# Antibody substitutions against a Bacteroidales nuclear pore complex subunit

The target was a protein annotated as a nuclear pore complex subunit from Bacteroidales, or possibly one domain of it.

Target sequence: MAKLLIMATDESPQIMFDPSRGILDVFGKSLPENINDFYSPLDQAVAKYVENPQPETTISFDLVYLNSASTKRILEIIYHFEKLYKSGAKVILNWYYDQFDEDMRDEGEDFARLTDLPVKMIEKLERL

Starting antibody Fv, with heavy (HC) and light (LC) chains each numbered sequentially: VH: EVQLVESGGGLVQPKGSLKLSCATSGFTKNDGHMHWVRQAPGKDLEWVARINDENQNYATYYAASVKDRITISRDDSQSMLYLEMNSLRSEDTAMYYCVRREKGEYGIPQIFWGQGTTLTVSS VL: EIQMTQTTSSLSASLGDRVTISCRASQDISKYVNWYQQQPDGAVKLLIYYTSYLQSGVPSRFSGSGSGTDYSLTITNLEQEDIATYFCQQFYTRTWTFGGGTKLEIK

Here is the predicted structure of the unmutated complex.
């Protein structure tokens, strides 16, 4: 399967999905004007990937803003990986958040509560 | 210059109702959560309620002590925050503060307090 | 609900002194603590966020420390303007709770 690369904008994150390595990275701000159009390619790529996955899959979210509509779409993508995890594959979700950012901390904890995936909460320390 | 100005306090009979208002101005970023915090005379600060911004679909959270009697709401087009209070009790007598929390660079919090408005529930 | 306890409700000190105000959480709150200053007229402002970080514009004579359940605010070189009530606050959960406050007075 080919890599999926979507470049970041001021209101939408960078997405890098490499099915050959089992790596998904999502970085930036998730406030896209058309949520479904933005995430639909990723959802389709992930749905196909889980039919023939790598032995280990690593997902990383490093977001500074996340609206409720994006949260819903991300959760739907996470559910594909949850099904993969429940089938016995190794799947790890890394949730990054800035140490002062209680909103992103709370979002990651919400995802951990809503899924059976092992979610690793990763606090980013900031130099002030 | 940022400002939060509370109003609508006063003297109310027990079991009465009151609606507090907070007018906000001077904020250049509109992505902030709003809170009400109260302080009874000579007592602790007590968090009352929170309403999230539009990006978080205006989700609301309430302290257990006021659940079912209080409704927080906001009108971003008018830059207003509200607290509607019903079935008032003597323990609701307090100074009520409007508080805005917004996220700065690297998630650093910016927290702004109003001057407060006093609600007195007669005994 | 997470309780925040400031056992000292009132503290008297002299100008130039060093004072320490304590705050204890009912559970480990992983340094998710803010400190606020309430002036005698009722005005409230944030002093310290996330245990030890000074808010912009706050004098460097203010500092915070702690971990787990035990947290403190220290004021050095006490000045007249520091007469206020100081509150700790946890933000480990979405439902904030405040300490009972410590009123600082000049002898």
């Amino acid at each position: 399967m080919a890599k999926l690369l979507i470049m970041a904008t001021d209101e939408s994150p960078q997405i890098m999905f490499d099915p050959s390595r089992g790596i998904l990275d999502v970085f930036g701000k998730s406030l896209p004007e058309n949520i479904n159009d933005f995430y639909s390619p990723l959802d389709q790529a992930v749905a196909k990937y889980v039919e023939n996955p790598q032995p280990e899959t690593t997902i990383s979210f490093d977001l500074v803003y996340l609206n409720s509509a994006s949260t819903k779409r991300i959760l739907e993508i996470i559910y594909h990986f949850e099904k993969l995890y429940k089938s016995g594959a190794k799947v790890i979700l890394n949730w990054y958040y800035d140490q002062f950012d209680e909103d992103m901390r709370d979002e990651g904890e919400d995802f951990a509560r809503l899924t059976d995936l092992p979610v690793k909460m990763i606090e980013k320390l900031e130099r002030l | 210059e940022v400002q939060l100005v509370e109003s609508g306090g006063g003297l109310v009979q027990p079991k009465g109702s009151l609606k507090l208002s907070c007018a906000t101005s001077g904020f250049t970023k509109n992505d902030g959560h709003m809170h009400w915090v109260r302080q009874a005379p000579g007592k602790d600060l007590e968090w009352v309620a929170r309403i999230n911004d539009e990006n978080q679909n205006y989700a609301t959270y309430y302290a257990a002590s006021v659940k079912d009697r209080i409704t927080i709401s906001r009108d971003d087009s008018q830059s207003m925050l509200y607290l509607e209070m019903n079935s008032l009790r003597s323990e609701d007598t307090a100074m009520y503060y409007c508080v805005r929390r917004e996220k700065g660079e690297y998630g650093i919090p910016q927290i702004f307090w109003g001057q407060g408005t006093t609600l007195t529930v007669s005994s | 609900e997470i309780q925040m306890t400031q056992t000292t409700s009132s503290l008297s000190a002299s100008l130039g002194d060093r004072v320490t105000i304590s705050c204890r959480a009912s559970q480990d709150i992983s340094k998710y603590v803010n400190w606020y200053q309430q002036q005698p007229d009722g005005a409230v402002k944030l002093l310290i966020y996330y245990t030890s970080y000074l808010q912009s514009g706050v004098p460097s004579r203010f500092s915070g420390s702690g971990s787990g359940t035990d947290y403190s605010l220290t004021i050095t070189n006490l000045e007249q303007e520091d007469i206020a009530t100081y509150f700790c606050q946890q933000f480990y959960t979405r439902t904030w709770t405040f300490g009972g406050g410590t009123k600082l007075e000049i002898k």

All structures and binding effects described here came from computation, not experiment.

## 1. HC N57A, HC K103I and LC Y49E

The candidate combining HC N57A, HC K103I and LC Y49E ranked far worse than the starting design. HC K103 had formed a salt bridge with target D101, which isoleucine could not reproduce, and LC Y49 had rested against target F100 and L128, unfavorable neighbors for glutamate. The complex could not be modelled reliably, so the cause remained uncertain.

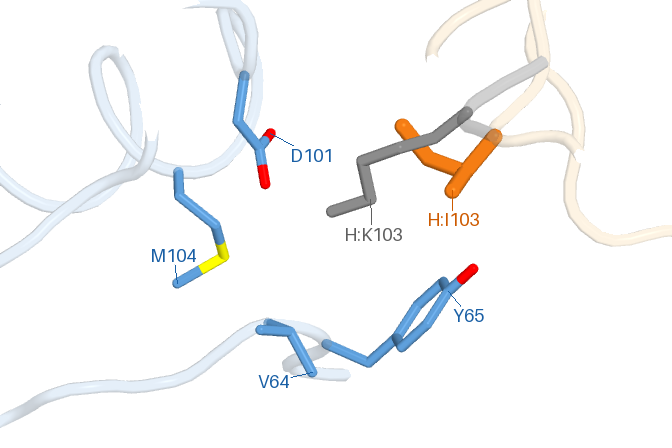
HC K103I is overlaid on the earlier pose, with the old side chain gray, the new one orange and target V64, Y65 and D101 blue. Each close-up shows one of several predicted models, with close polar atoms joined by dashes; the text follows the consensus of the predictions, so the two can differ.

## 2. HC Y106D and LC R94M

The predicted effect of HC Y106D with LC R94M was strongly negative. Methionine removed the charge that had paired with target D106 and D110, while aspartate put an acid where tyrosine had touched target E126. Either could have spoiled charge complementarity, but no dependable binding geometry emerged to show how.

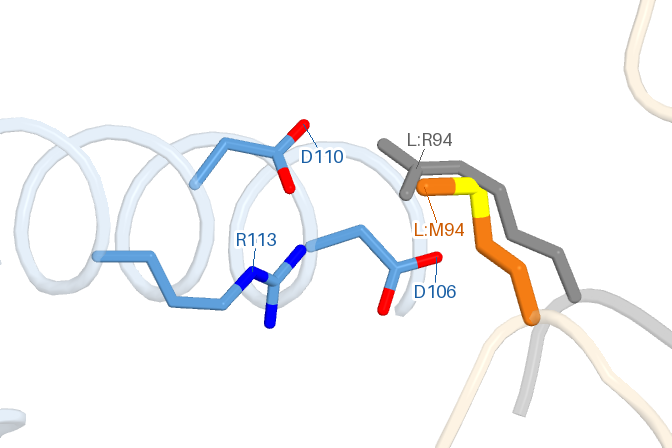
LC R94M is shown with target D106, D110 and R113.

## 3. HC Q56K, LC Y32H and LC T93R

Together, HC Q56K, LC Y32H and LC T93R left the ranking essentially unchanged and were not retained. The lysine added a salt bridge to target E107 and the arginine another to E109, while histidine preserved contact with target R105. Possible repulsion between LC R93 and target R105, along with backbone hydrogen bonds lost elsewhere, may have offset the gains.

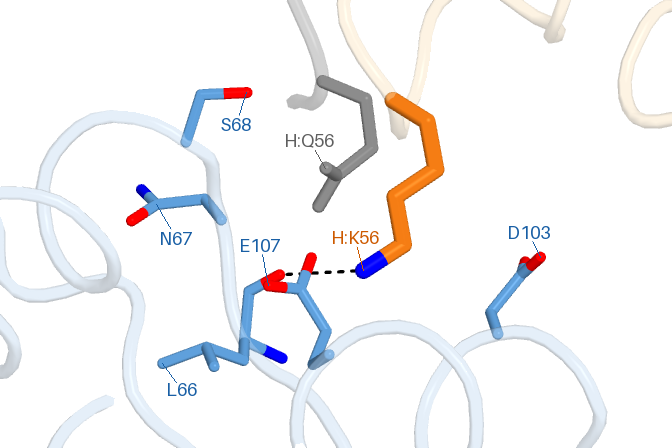
HC Q56K appears beside target L66, D103 and E107.

## 4. HC I108R and LC Y92N

With HC I108R and LC Y92N, the candidate ranked better and became the working design. Arginine still lay against target F100, but exchanged isoleucine's contact with L128 for a salt bridge to E126. LC position 92 bonded to target R105 through its backbone both before and after. The new ion pair was a plausible explanation, although the substitutions were not separated.

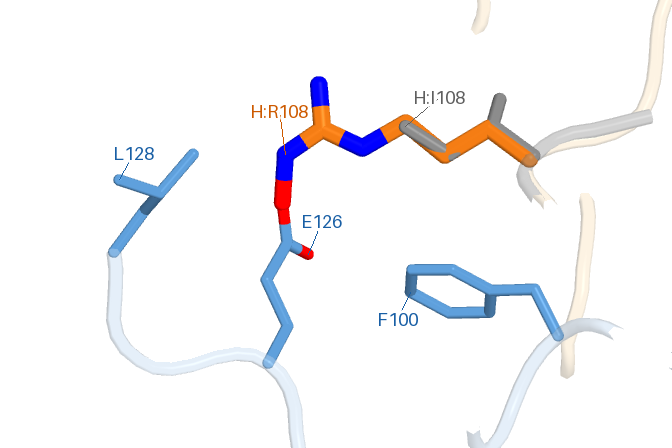
HC I108R is drawn with target F100, E126 and L128.

## 5. HC G107N and HC R108V

HC G107N with HC R108V had a roughly neutral predicted effect, and the working design stood. Valine lost arginine's contacts with target F100 and E126, whereas asparagine settled against F100, which glycine had only grazed. One loop position may have compensated for its neighbor.

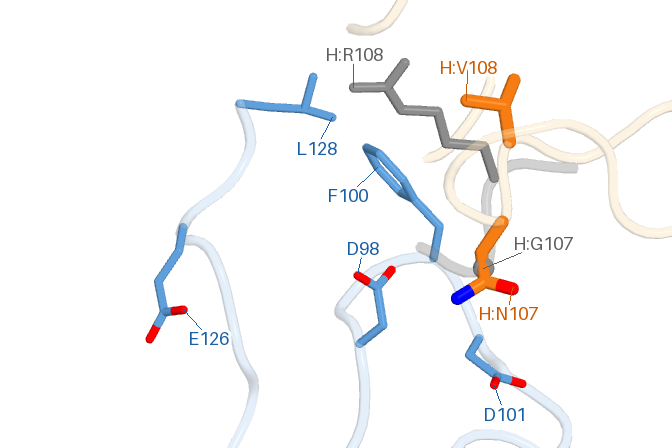
HC G107N and HC R108V are shown near target D98, F100 and E126.

## 6. HC E102Q, LC Q55S and LC F91S

The predicted effect was positive for HC E102Q, LC Q55S and LC F91S, and all were carried forward. The first two positions made no persistent target contact before or after. At LC 91, a ring pressed against target E102 gave way to a serine that hydrogen-bonded to it, and LC Y32 gained contact with the same glutamate. A small hydroxyl group probably suited the carboxylate, though its contribution was not isolated.

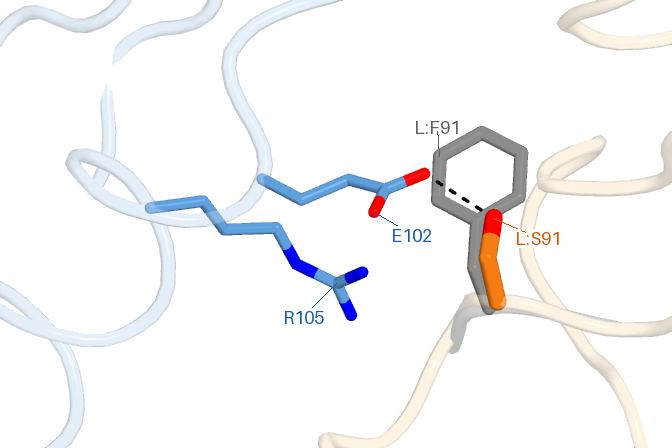
LC F91S appears with target E102 and R105.

## 7. HC R101F and LC Y49S

Introducing HC R101F and LC Y49S made the candidate rank far worse than the working design. Phenylalanine touched target E102 but could not replace arginine's salt bridge, and serine no longer reached target F100 as tyrosine had. Either loss, or both, could have been responsible.

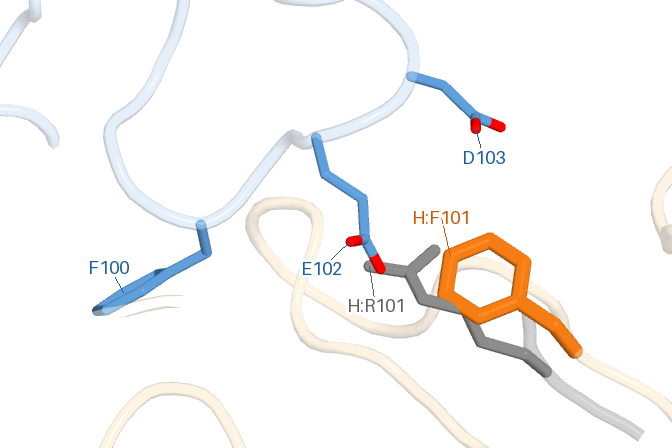
HC R101F is shown among target F100, E102 and D103.

## 8. LC S91E

LC S91E alone had a large negative predicted effect. Serine's hydrogen bond to target E102 disappeared, and the new carboxylate sat close to that acid. Repulsion, perhaps compounded by extra bulk, was the likely cause; a new salt bridge from HC R50 to target E102 did not rescue the candidate.

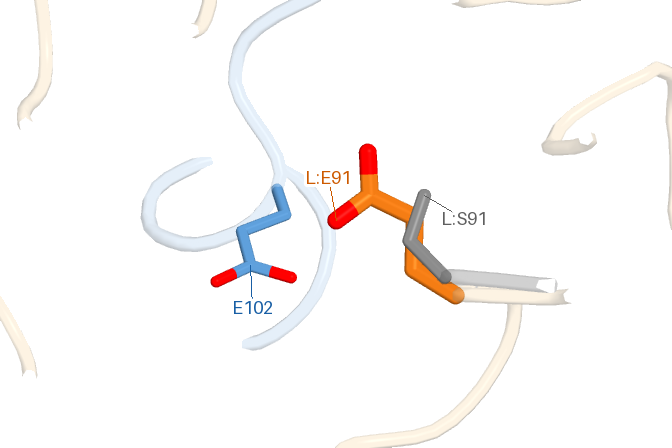
LC S91E is drawn beside target E102.

## 9. HC R101S, LC Y50M and LC Y53T

The candidate bearing HC R101S, LC Y50M and LC Y53T ranked about level with the working design and was not adopted. Serine gave up the salt bridge to target E102. Methionine kept contact with target F100 but lost Q99 and E123, and threonine only brushed F100. The contacts did not explain this tolerance, but the result suggested that candidate 7 had suffered from more than a missing salt bridge.

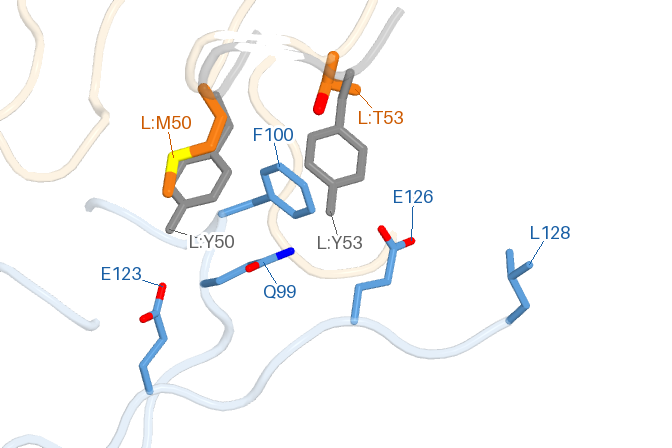
LC Y50M and LC Y53T appear with target Q99, F100 and E123.

## 10. HC R108L

On its own, HC R108L ranked worse. Leucine maintained contact with target F100 but lost arginine's packing and salt bridge with E126. This supported a role for the long, positive side chain in candidate 4. Valine had been tolerated here, but was tried only alongside HC G107N.

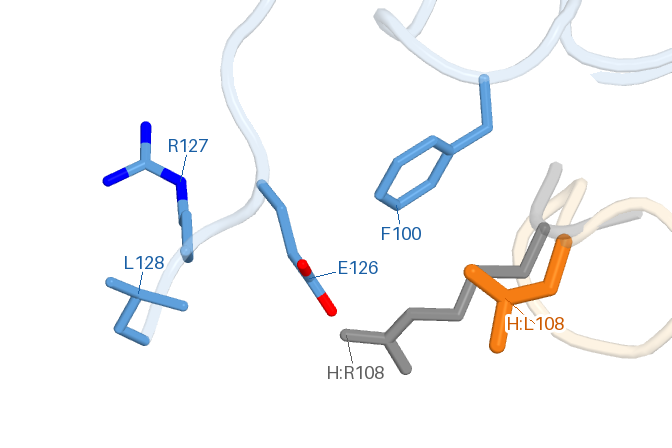
HC R108L is shown near target F100, E126 and L128.

## 11. LC Y50L, LC Y53R and LC N92L

For LC Y50L, LC Y53R and LC N92L, the predicted effect was negative. The leucines removed side-chain hydrogen bonds to target E123 and R105, respectively. Arginine paired with target E126 instead of covering F100, and HC R108 also lost contact with that ring. Poorer coverage of target F100 may have outweighed the added ion pair.

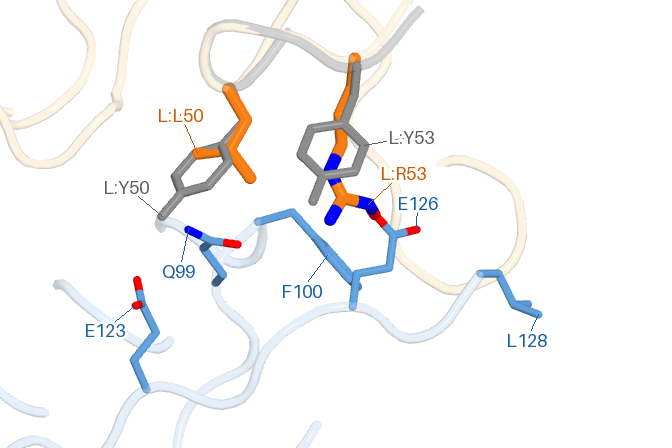
LC Y50L and LC Y53R are drawn with target Q99, F100, E123 and E126.

## 12. HC G107L

The single substitution HC G107L ranked better and entered the working design. Glycine had scarcely reached target F100 and D101, whereas leucine packed against D98. Nearby, HC R101 gained a hydrogen bond to the target F100 backbone, and HC K103 traded contacts with target V64 and Y65 for a salt bridge to D103. The benefit could have come from filling space, reseating the loop, or both.

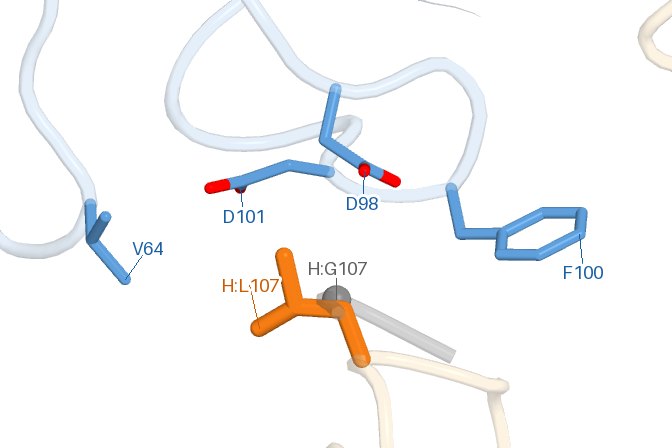
HC G107L appears beside target D98, F100 and D101.

## 13. HC D53N, HC Q56K and LC Y32H

The ranking hardly moved with HC D53N, HC Q56K and LC Y32H, so none was kept. HC position 53 had no lasting target contact in either form, and lysine again paired with target E107. Histidine hydrogen-bonded to target R105 but gave up tyrosine's contacts with Q99, E102 and E123. Gains and losses apparently balanced.

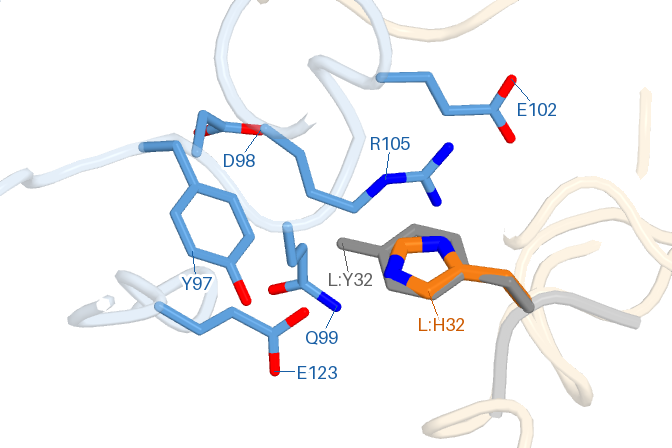
LC Y32H is shown with target Q99, E102, R105 and E123.

## 14. HC Q56K

In isolation, HC Q56K had a negative predicted effect. Lysine retained glutamine's hydrogen bond to the target L66 backbone and added the salt bridge to E107. However, HC H33 and HC R101 lost packing against target D103 and E102, respectively, and HC K103 lost its salt bridge to target D103. The new pair seemed to come at the expense of more useful contacts.

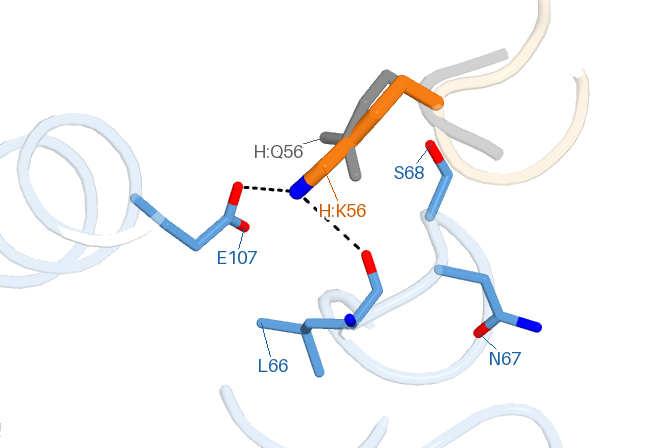
HC Q56K is drawn near target L66, S68 and E107.

## 15. LC Y53H, LC S91L and LC T93S

The candidate with LC Y53H, LC S91L and LC T93S ranked far worse. Histidine still lay against target F100, and LC position 93 remained marginal to the interface. Leucine replaced serine's hydrogen bond to target E102 with nonpolar contact. That made it the likeliest cause, consistent with the other variants at LC 91, although its companions could not be excluded.

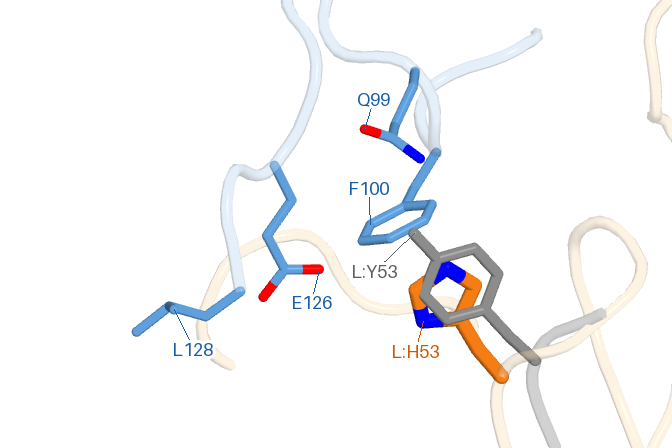
LC Y53H appears with target Q99, F100, E126 and L128.

## What the predictions favored

Candidate 12 was the best overall and ranked far better than the start, with a confidently predicted interface. It carried HC E102Q, G107L and I108R, together with LC Q55S, F91S and Y92N.

Final sequence: VH: EVQLVESGGGLVQPKGSLKLSCATSGFTKNDGHMHWVRQAPGKDLEWVARINDENQNYATYYAASVKDRITISRDDSQSMLYLEMNSLRSEDTAMYYCVRRQKGEYLRPQIFWGQGTTLTVSS VL: EIQMTQTTSSLSASLGDRVTISCRASQDISKYVNWYQQQPDGAVKLLIYYTSYLSSGVPSRFSGSGSGTDYSLTITNLEQEDIATYFCQQSNTRTWTFGGGTKLEIK

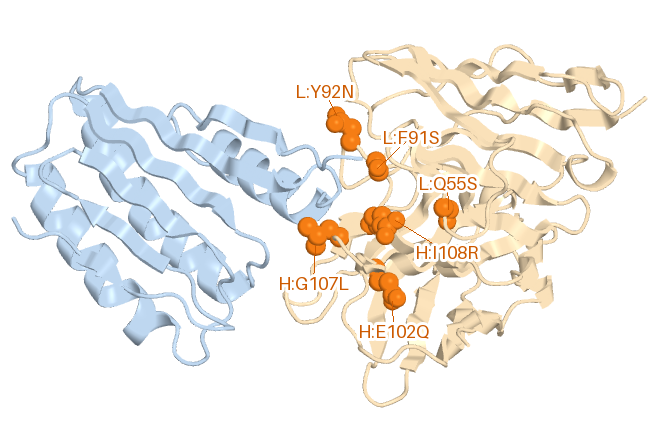
The whole final complex is shown with the target pale blue, the binder pale orange and side chains that differ from the start as orange spheres.

The predictions favored positive side chains facing the target's acidic stretch. HC R50, HC R101 and HC K103 met target D101 through D103, and LC R94 met target D106 and D110, although HC R101 was replaceable in one combination. Target F100 called for broad packing surfaces, supplied by LC Y49, LC Y50, LC Y53, HC R108 and HC P109, with some latitude at LC 50 and 53. HC N55 and HC Q56 held the target backbone at S68 and L66, while LC Y32 spanned target Q99, E102, R105 and E123.

The clearest predicted preferences were a small hydrogen-bonding side chain at LC 91, leucine over glycine at HC 107, and arginine over leucine at HC 108, even though its salt bridge to target E126 was absent from the final model. The predictions disfavored acidic or bulky residues at LC 91, and combinations that removed LC Y49 or the charge of HC K103 or LC R94. They also argued against adding a salt bridge, as HC Q56K did, at the cost of established contacts with target E102 and D103.